The surface covered by the binder is a stretch of strand and loop, with a helical patch alongside, on the first OB fold domain-containing protein of replication protein A 70 kDa DNA-binding subunit B/D, from olive (Olea europaea subsp. europaea). The binder is a 72-residue minibinder with two helices. All structures and binding outcomes here are computational estimates, and none has been measured.

Target sequence: MAAPHKFILQISASKTNWSVKVIVVRKQFPKTARNSNSRYQNLTLMDLERKEITATMYDANITALNNQFELGKTNIVSNATVKDFKSEFRSFPEQKMWNVTGRTNVEELNEDNLNVMFSKFELTAFK

Starting binder: MSEEERKRYEAELRELKRKLQELMKDYEREMEEYKKRGELTKEVREELEREYEEKEEKIEDMIAEVIGKLMQ

Backbone model:
């Protein structure tokens, strides 16, 4: 059985086999990278401790995960690649981000236990 | 917060999400039109992205505020 879900601040680049319950609080439009034809899409995810992290999807993953990552939806995100922000984009030292890769699992939640706050928001917004 | 307040924020969130979806459709339509005409140069693409990023960010900031209220 899977280990207990963690919180964003517990996740480091060396950690494996982790999962975090998150809600999508921002979903930017897809953009083209300045120096290539690669496309990317940034999300802001928030955990139950109200900590936020930027998650980036690239290329085919943008389309593949479009329905899972919608504003106000709650998901379990597992094993995204943890990166430091580039120094020129950082708001503070040690600020991290997540890259969504082919190893990342994203599972939509409809639970009503520890997600009561998120579930109230999600249920109300769609009814 | 009161039930009336919560319902007002929920209605505002739905309207903001609708506006964001409309903006996204406008963005995709313009991008596709330039592409069909063979006019989607790097410069045109970057200008469209900048224009829509400004509009998107305003709506996204309002959404973030409303979500924050609803989760208190």
């Amino acid at each position: 059985m899977a280990a207990p879900h963690k919180f964003i601040l517990q996740i480091s680049a060396s950690k494996t086999n982790w999962s975090v319950k998150v809600i999508v609080v921002r979903k930017q439009f897809p953009k083209t990278a300045r120096n290539s034809n690669s496309r990317y899409q940034n999300l802001t995810l928030m955990d139950l401790e109200r900590k936020e992290i930027t998650a980036t999807m690239y290329d085919a993953n943008i389309t593949a995960l479009n329905n899972q990552f919608e504003l106000g939806k709650t998901n379990i995100v597992s094993n995204a690649t943890v990166k430091d922000f580039k120094s020129e984009f950082r708001s503070f030292p040690e600020q991290k981000m997540w890259n969504v890769t082919g190893r990342t699992n994203v599972e939509e939640l409809n639970e009503d236990n520890l997600n009561v706050m998120f579930s109230k928001f999600e249920l109300t917004a769609f009814k | 917060m009161s039930e009336e307040e919560r319902k007002r924020y929920e209605a505002e969130l739905r309207e903001l999400k609708r506006k964001l979806q409309e903006l996204m459709k406008d963005y995709e339509r313009e991008m596709e039109e330039y592409k069909k005409r063979g006019e989607l140069t790097k410069e045109v693409r970057e200008e469209l992205e900048r224009e829509y990023e400004e509009k998107e960010e305003k709506i996204e900031d309002m959404i973030a505020e409303v979500i924050g209220k609803l989760m208190q």

At the start, binder Leu20, Leu23 and Met24 in helix 1 gather around Phe29 in the target's loop. Along helix 2, Glu49, Glu53, Glu56, Glu60 and Asp61 follow the target from Thr32 back to Arg26. Further on, binder Ile63 meets target Leu71, Ile67 meets Val25, and Met71 reaches Met46, Arg50 and Phe118. Each trial is compared with the parent, the best design so far.

Trial 1, E53A+E60N, leaves predicted binding about unchanged. Both sites are in helix 2. Alanine at binder position 53 gives up the salt bridge to target Lys31, which binder Glu49 now touches. Asn60 stays against target Arg26 and adds a hydrogen bond to the Lys27 backbone. The gain may offset the loss, or neither may matter much. The starting design remains the parent.

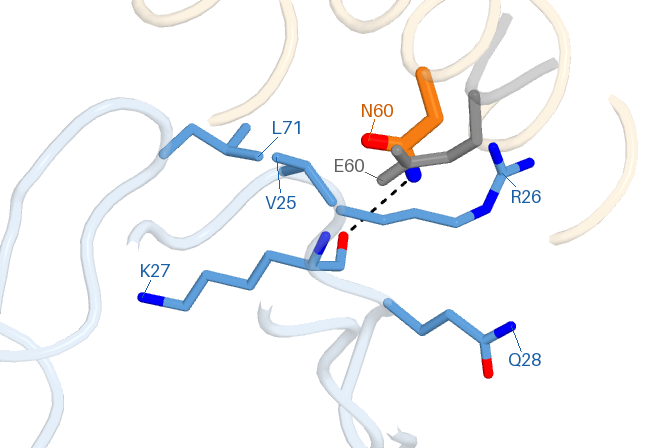
E60N beside target Arg26, Lys27 and Leu71, with the old side chain gray, the new one orange and target residues blue. The close-ups each come from a single predicted structure, whose polar contacts are dashed; some don't hold up in repeat predictions, and the text doesn't count them.

Trial 2, R45L+I63E, is predicted to be severely damaging. In the parent, binder Arg45 only grazes target Thr32, while Ile63 rests on target Leu71. The variant has no reliable modelled placement. A carboxylate against a leucine is a plausible cause, since burying charge is costly, but the two edits are not separated.

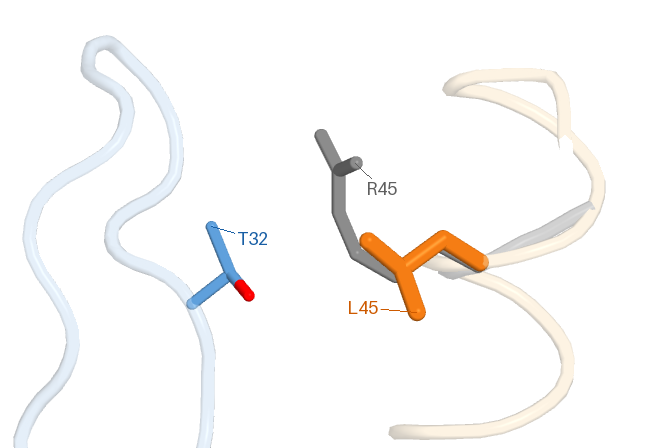
R45L near target Thr32, with the variant overlaid on the parent's position.

In trial 3, R14L+E56D is predicted to be tolerated, with no clear gain. Binder position 14 in helix 1 makes no lasting target contact with either side chain. The shorter Asp56 loses target Gln28 but still touches Phe29 and hydrogen bonds to its backbone, and the binder shifts. The full reach of glutamate seems unnecessary here. The parent is kept.

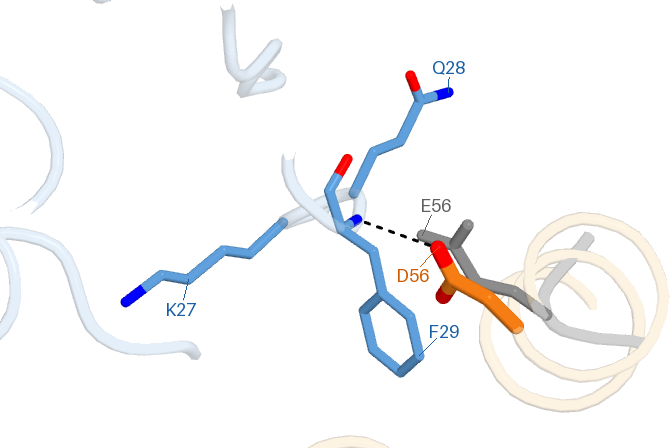
E56D beside target Lys27, Gln28 and Phe29.

With E56N in trial 4, predicted binding is stronger. Binder Asn56 stays against target Phe29, leaves Gln28, and moves its hydrogen bond from the backbone of Phe29 to that of Lys27. As the binder shifts, its Glu60 gains a salt bridge to target Arg26 and contact with Leu71, and its Glu49 meets Lys31. Binder Leu20 and Ile67 lose target Phe29 and Val25, respectively. Unlike the similarly sized aspartate, asparagine is neutral and can donate as well as accept hydrogen bonds, which may suit an exposed backbone. This design becomes the parent.

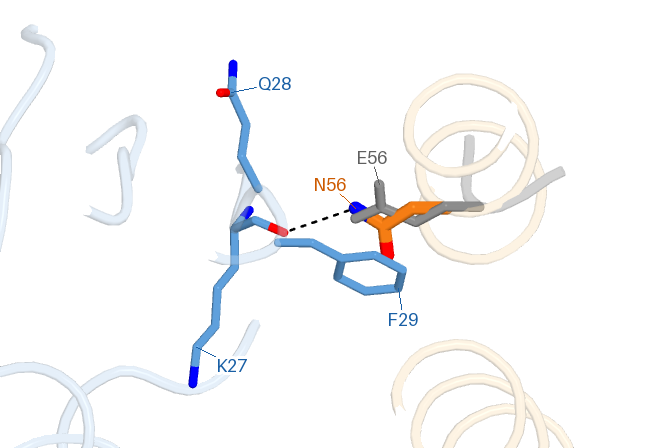
E56N beside target Lys27, Gln28 and Phe29, with the old binder overlaid on the new position.

The predicted effect of E53I+G68A, trial 5, is strongly negative. In this parent, binder Glu53 lies against target Gln28 and hydrogen bonds to the Phe29 backbone, while Gly68, late in helix 2, has no stable contact. The variant cannot be placed with confidence. Isoleucine cannot form that side-chain bond, but neither could the alanine tolerated in the earlier parent, so its branched bulk or the added methyl at 68 may also matter.

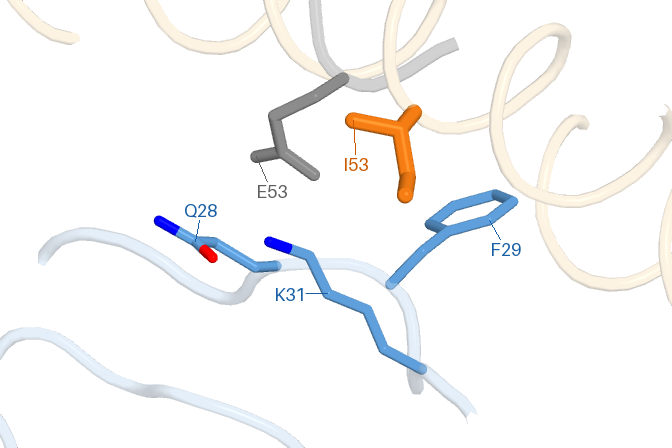
E53I beside target Gln28, Phe29 and Lys31.

Trial 6, Y27L+E60A, is expected to give a weaker binder. Binder Tyr27 in helix 1 leans on target Phe29 and hydrogen bonds to the Pro30 backbone, whereas leucine only brushes Phe29. Ala60 still touches target Arg26 but loses the salt bridge, the bond to the Lys27 backbone and contact with Leu71. The binder shifts, and its Met24 leaves Pro30. Binder Met71 picks up target Met46 and Arg50, apparently too little to repay the polar bonds lost at both edited sites.

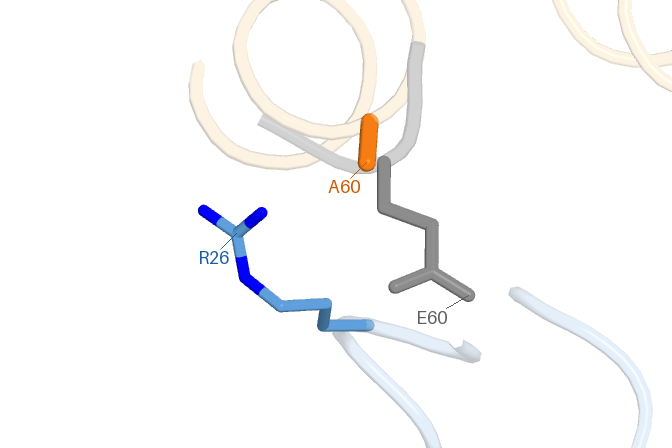
E60A beside target Arg26, with the old binder overlaid on the new position.

For E10Q in trial 7, predicted binding is reduced. Binder position 10, early in helix 1, has no persistent target contact as either glutamate or glutamine. The binder shifts, but the contacts do not explain the result.

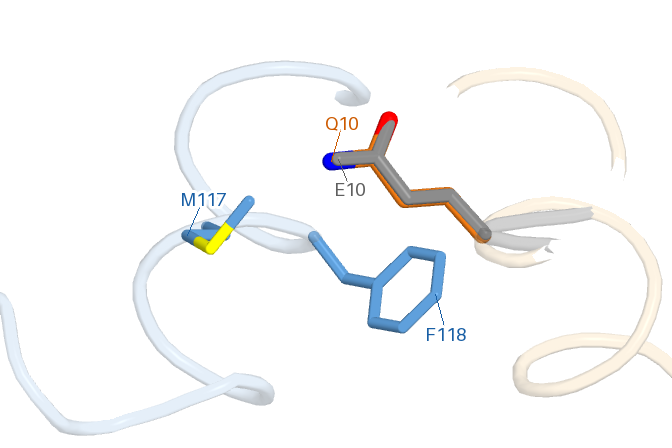
E10Q with target Met117 and Phe118, with the old binder overlaid on the new position.

Trial 8 combines M24L+N56V, and predicted binding is much weaker. In the parent, binder Met24 covers target Phe29 and Pro30, and Asn56 touches Phe29 while bonding to the Lys27 backbone. No dependable complex emerges for the variant. Valine has no polar side-chain group and favors helices only modestly, while leucine is less adaptable in shape than methionine. Either could disturb the fit around Phe29.

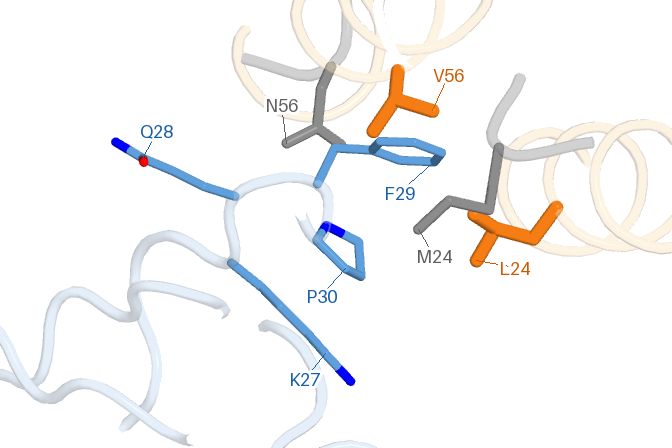
M24L+N56V around target Lys27, Gln28, Phe29 and Pro30.

M24R, trial 9, is predicted to be highly damaging on its own. It puts a charged side chain where binder Met24 covers target Phe29 and Pro30, and the binder's placement becomes uncertain. This nonpolar patch probably accommodates a guanidinium poorly, and nearby target Arg39 may add repulsion.

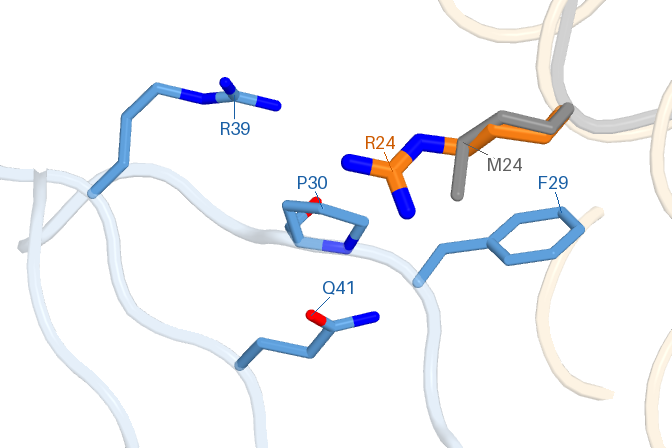
M24R near target Phe29, Pro30, Arg39 and Gln41, with the variant overlaid on the parent's position.

In trial 10, E53Q+E60D sharply reduces predicted binding. The parent's Glu53 bonds to the backbone of target Phe29, and its Glu60 engages target Arg26, Lys27 and Leu71. Although both edits look conservative, the variant finds no convincing placement. Aspartate keeps the charge with less reach and, unlike asparagine, cannot donate a hydrogen bond. The loss of charge at 53 may also contribute.

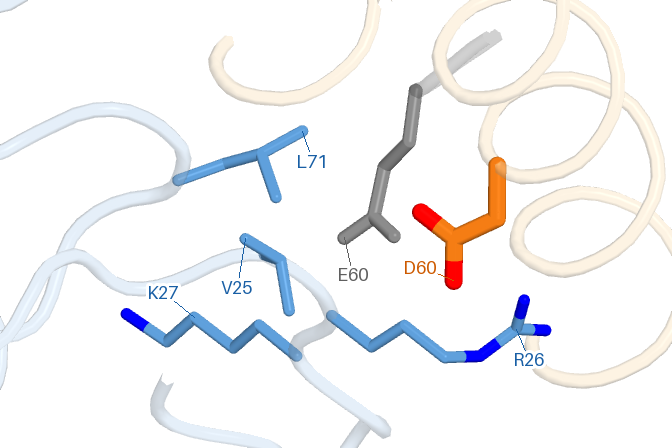
E60D beside target Val25, Arg26, Lys27 and Leu71.

Trial 11, Y52H+E57P, has a large negative predicted effect. Binder Tyr52 sits against target Phe29, and the backbone of binder Glu57 hydrogen bonds to target Arg26. The variant's contacts cannot be modelled reliably. Proline lacks a backbone NH and is likely to distort the middle of helix 2, while histidine offers Phe29 a smaller, more polar ring.

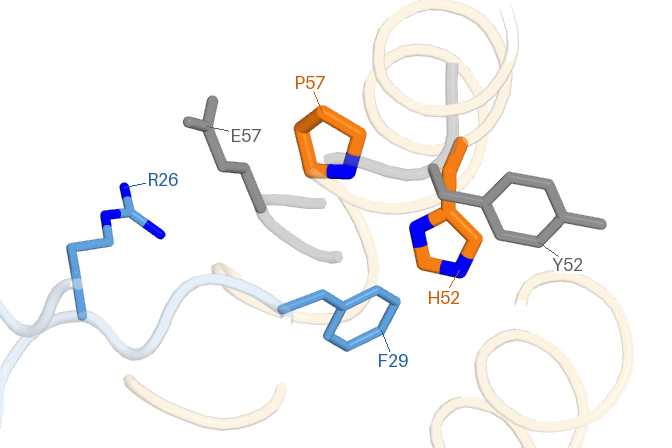
Y52H+E57P near target Arg26 and Phe29, with the variant overlaid on the parent's position.

With E57S+D61H, trial 12 is expected to yield a much weaker binder. Both helix 2 residues engage target Arg26 in the parent, Glu57 through its backbone and Asp61 through a salt bridge. No well-defined complex is predicted after the edits. Removing both acids probably deprives the arginine of charge partners, and serine may also loosen the helix.

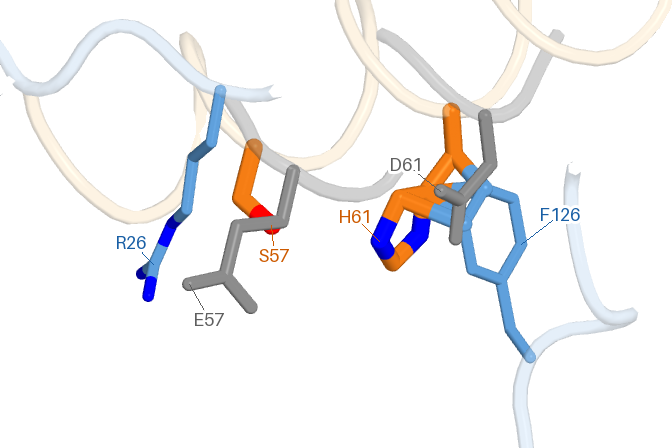
E57S+D61H with target Arg26 and Phe126.

Predicted binding is far weaker for L23I in trial 13. Binder Leu23 in helix 1 nestles against target Phe29, and with isoleucine there the binder has no clear placement. The two side chains have the same size and similar hydrophobicity, so shape is the likely issue. Branching next to the backbone may spoil the fit to the ring or the helix itself.

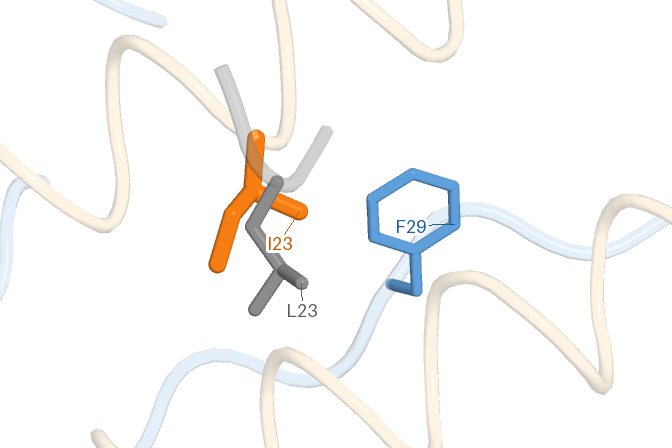
L23I beside target Phe29.

Trial 14 makes E60N+I63T, and predicted binding is greatly improved. Binder Asn60 gives up the salt bridge to target Arg26 and contact with Leu71, but lies along Arg26 and Lys27 and keeps the bond to the Lys27 backbone. The smaller Thr63 still touches target Leu71. The binder shifts, bringing its Leu20 against target Lys27 and Leu71 and letting its Asn56 bond to the Phe29 backbone. A shorter pair of side chains may let the helices settle more snugly over the strand. E60N brought no net gain in trial 1, though its partner edit and parent were different. Both edits are carried into the new parent.

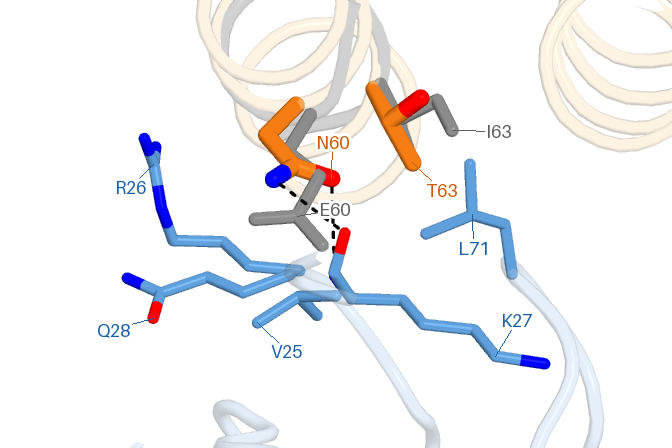
E60N+I63T beside target Val25 to Gln28 and Leu71, with the old binder overlaid on the new position.

E49F+M71L, trial 15, is predicted to be advantageous. Binder Glu49 only skims target Lys31 and Thr32, whereas Phe49 spreads over Gln28, Phe29 and Lys31. At the end of helix 2, binder Leu71 keeps its backbone bond to target Arg50 and exchanges contact with Met46, Arg50 and Phe121 for Leu114 and Phe118. Binder Lys17 now meets target Glu70, and binder Glu28 pairs with target Arg39, while the salt bridge from binder Glu53 to Lys31 is lost. Better nonpolar coverage at either site could explain the gain. This design becomes the parent.

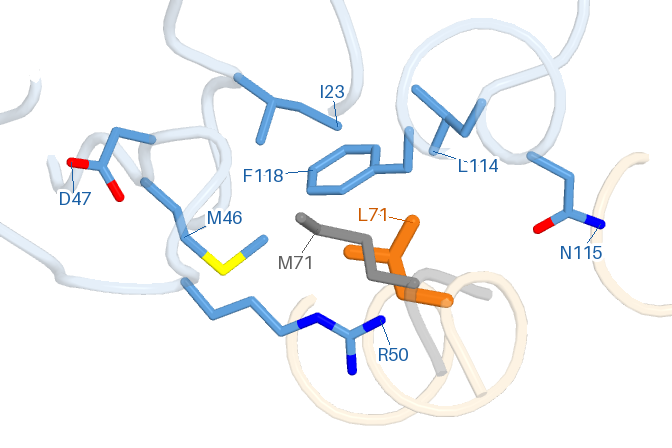
M71L among target Ile23, Met46, Arg50, Leu114 and Phe118.

Trial 16 reverses an earlier edit with T63I, and the predicted effect is strongly negative. Binder Thr63 rests on target Leu71, and restoring isoleucine leaves no trustworthy model of the complex. Earlier parents accommodated Ile63, so the preference appears to depend on context. The shifted interface may no longer have room for the larger side chain.

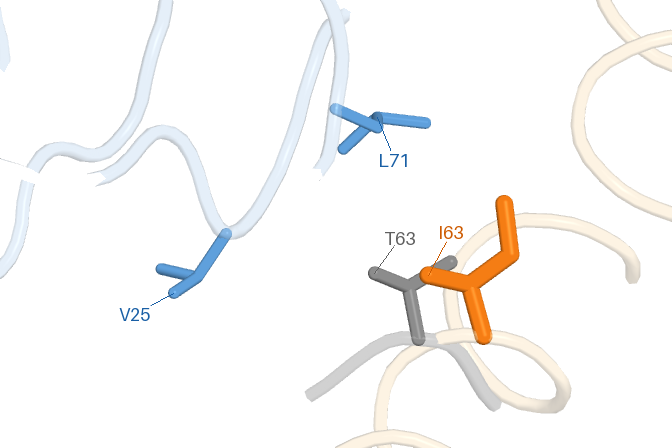
T63I beside target Val25 and Leu71.

In trial 17, L20W+I59W, predicted binding is weaker. Binder Trp20 retains the leucine's contacts with target Lys27, Phe29 and Leu71 and adds a hydrogen bond to the Lys27 backbone. Binder Ile59 only grazes target Leu71, and Trp59 makes no lasting contact. Binder Glu28 loses its salt bridge to target Arg39, Asn56 its bond to the Phe29 backbone, and Asn60 its side-on contact with Lys27. The added bulk seems to disrupt more than it contributes, so the parent is kept.

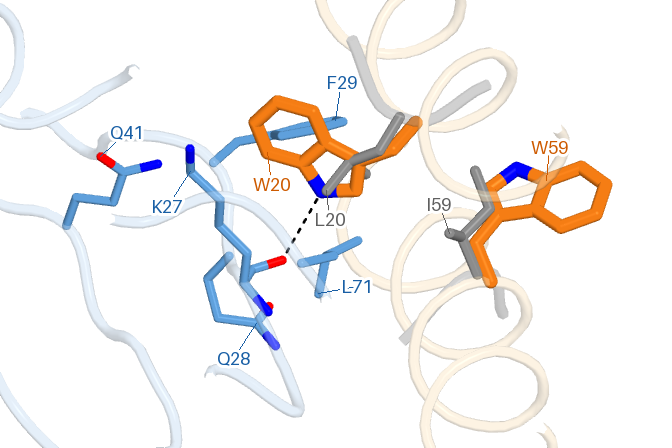
L20W+I59W near target Lys27, Gln28, Phe29, Gln41 and Leu71.

The best design overall comes from trial 15 and carries E49F+E56N+E60N+I63T+M71L. Its interface is modelled with confidence, and it is expected to be a much stronger binder than the starting design.

Final binder: MSEEERKRYEAELRELKRKLQELMKDYEREMEEYKKRGELTKEVREELFREYEEKNEKINDMTAEVIGKLLQ

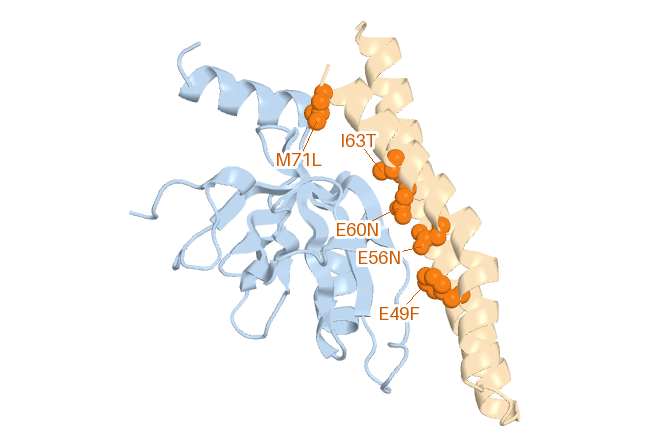
The final complex, with the target pale blue, the binder pale orange and side chains that differ from the start as orange spheres.

Against this target, the predictions favor a close-fitting nonpolar collar around Phe29, formed by binder Leu20, Leu23, Met24, Tyr27, Phe49 and Tyr52. Single edits argue against isoleucine at 23 and arginine at 24. Along the neighboring strand and loop, they favor short neutral amides, with binder Asn56 and Asn60 bonding to the target backbone at Lys27 and Asn56 also at Phe29. Acids are best kept where they meet target arginines: binder Glu57 and Asp61 at Arg26, and Glu28 at Arg39.

Target Leu71 is best matched in the final arrangement by a small threonine at binder position 63. Beyond it, nonpolar side chains suit the surface, with binder Ile67 on target Ile23 and Val25, and binder Leu71 on target Leu114 and Phe118. On evidence from paired edits only, the predictions also discourage charge at 63, proline within helix 2, replacing both acids beside Arg26, and tryptophans at 20 and 59 together.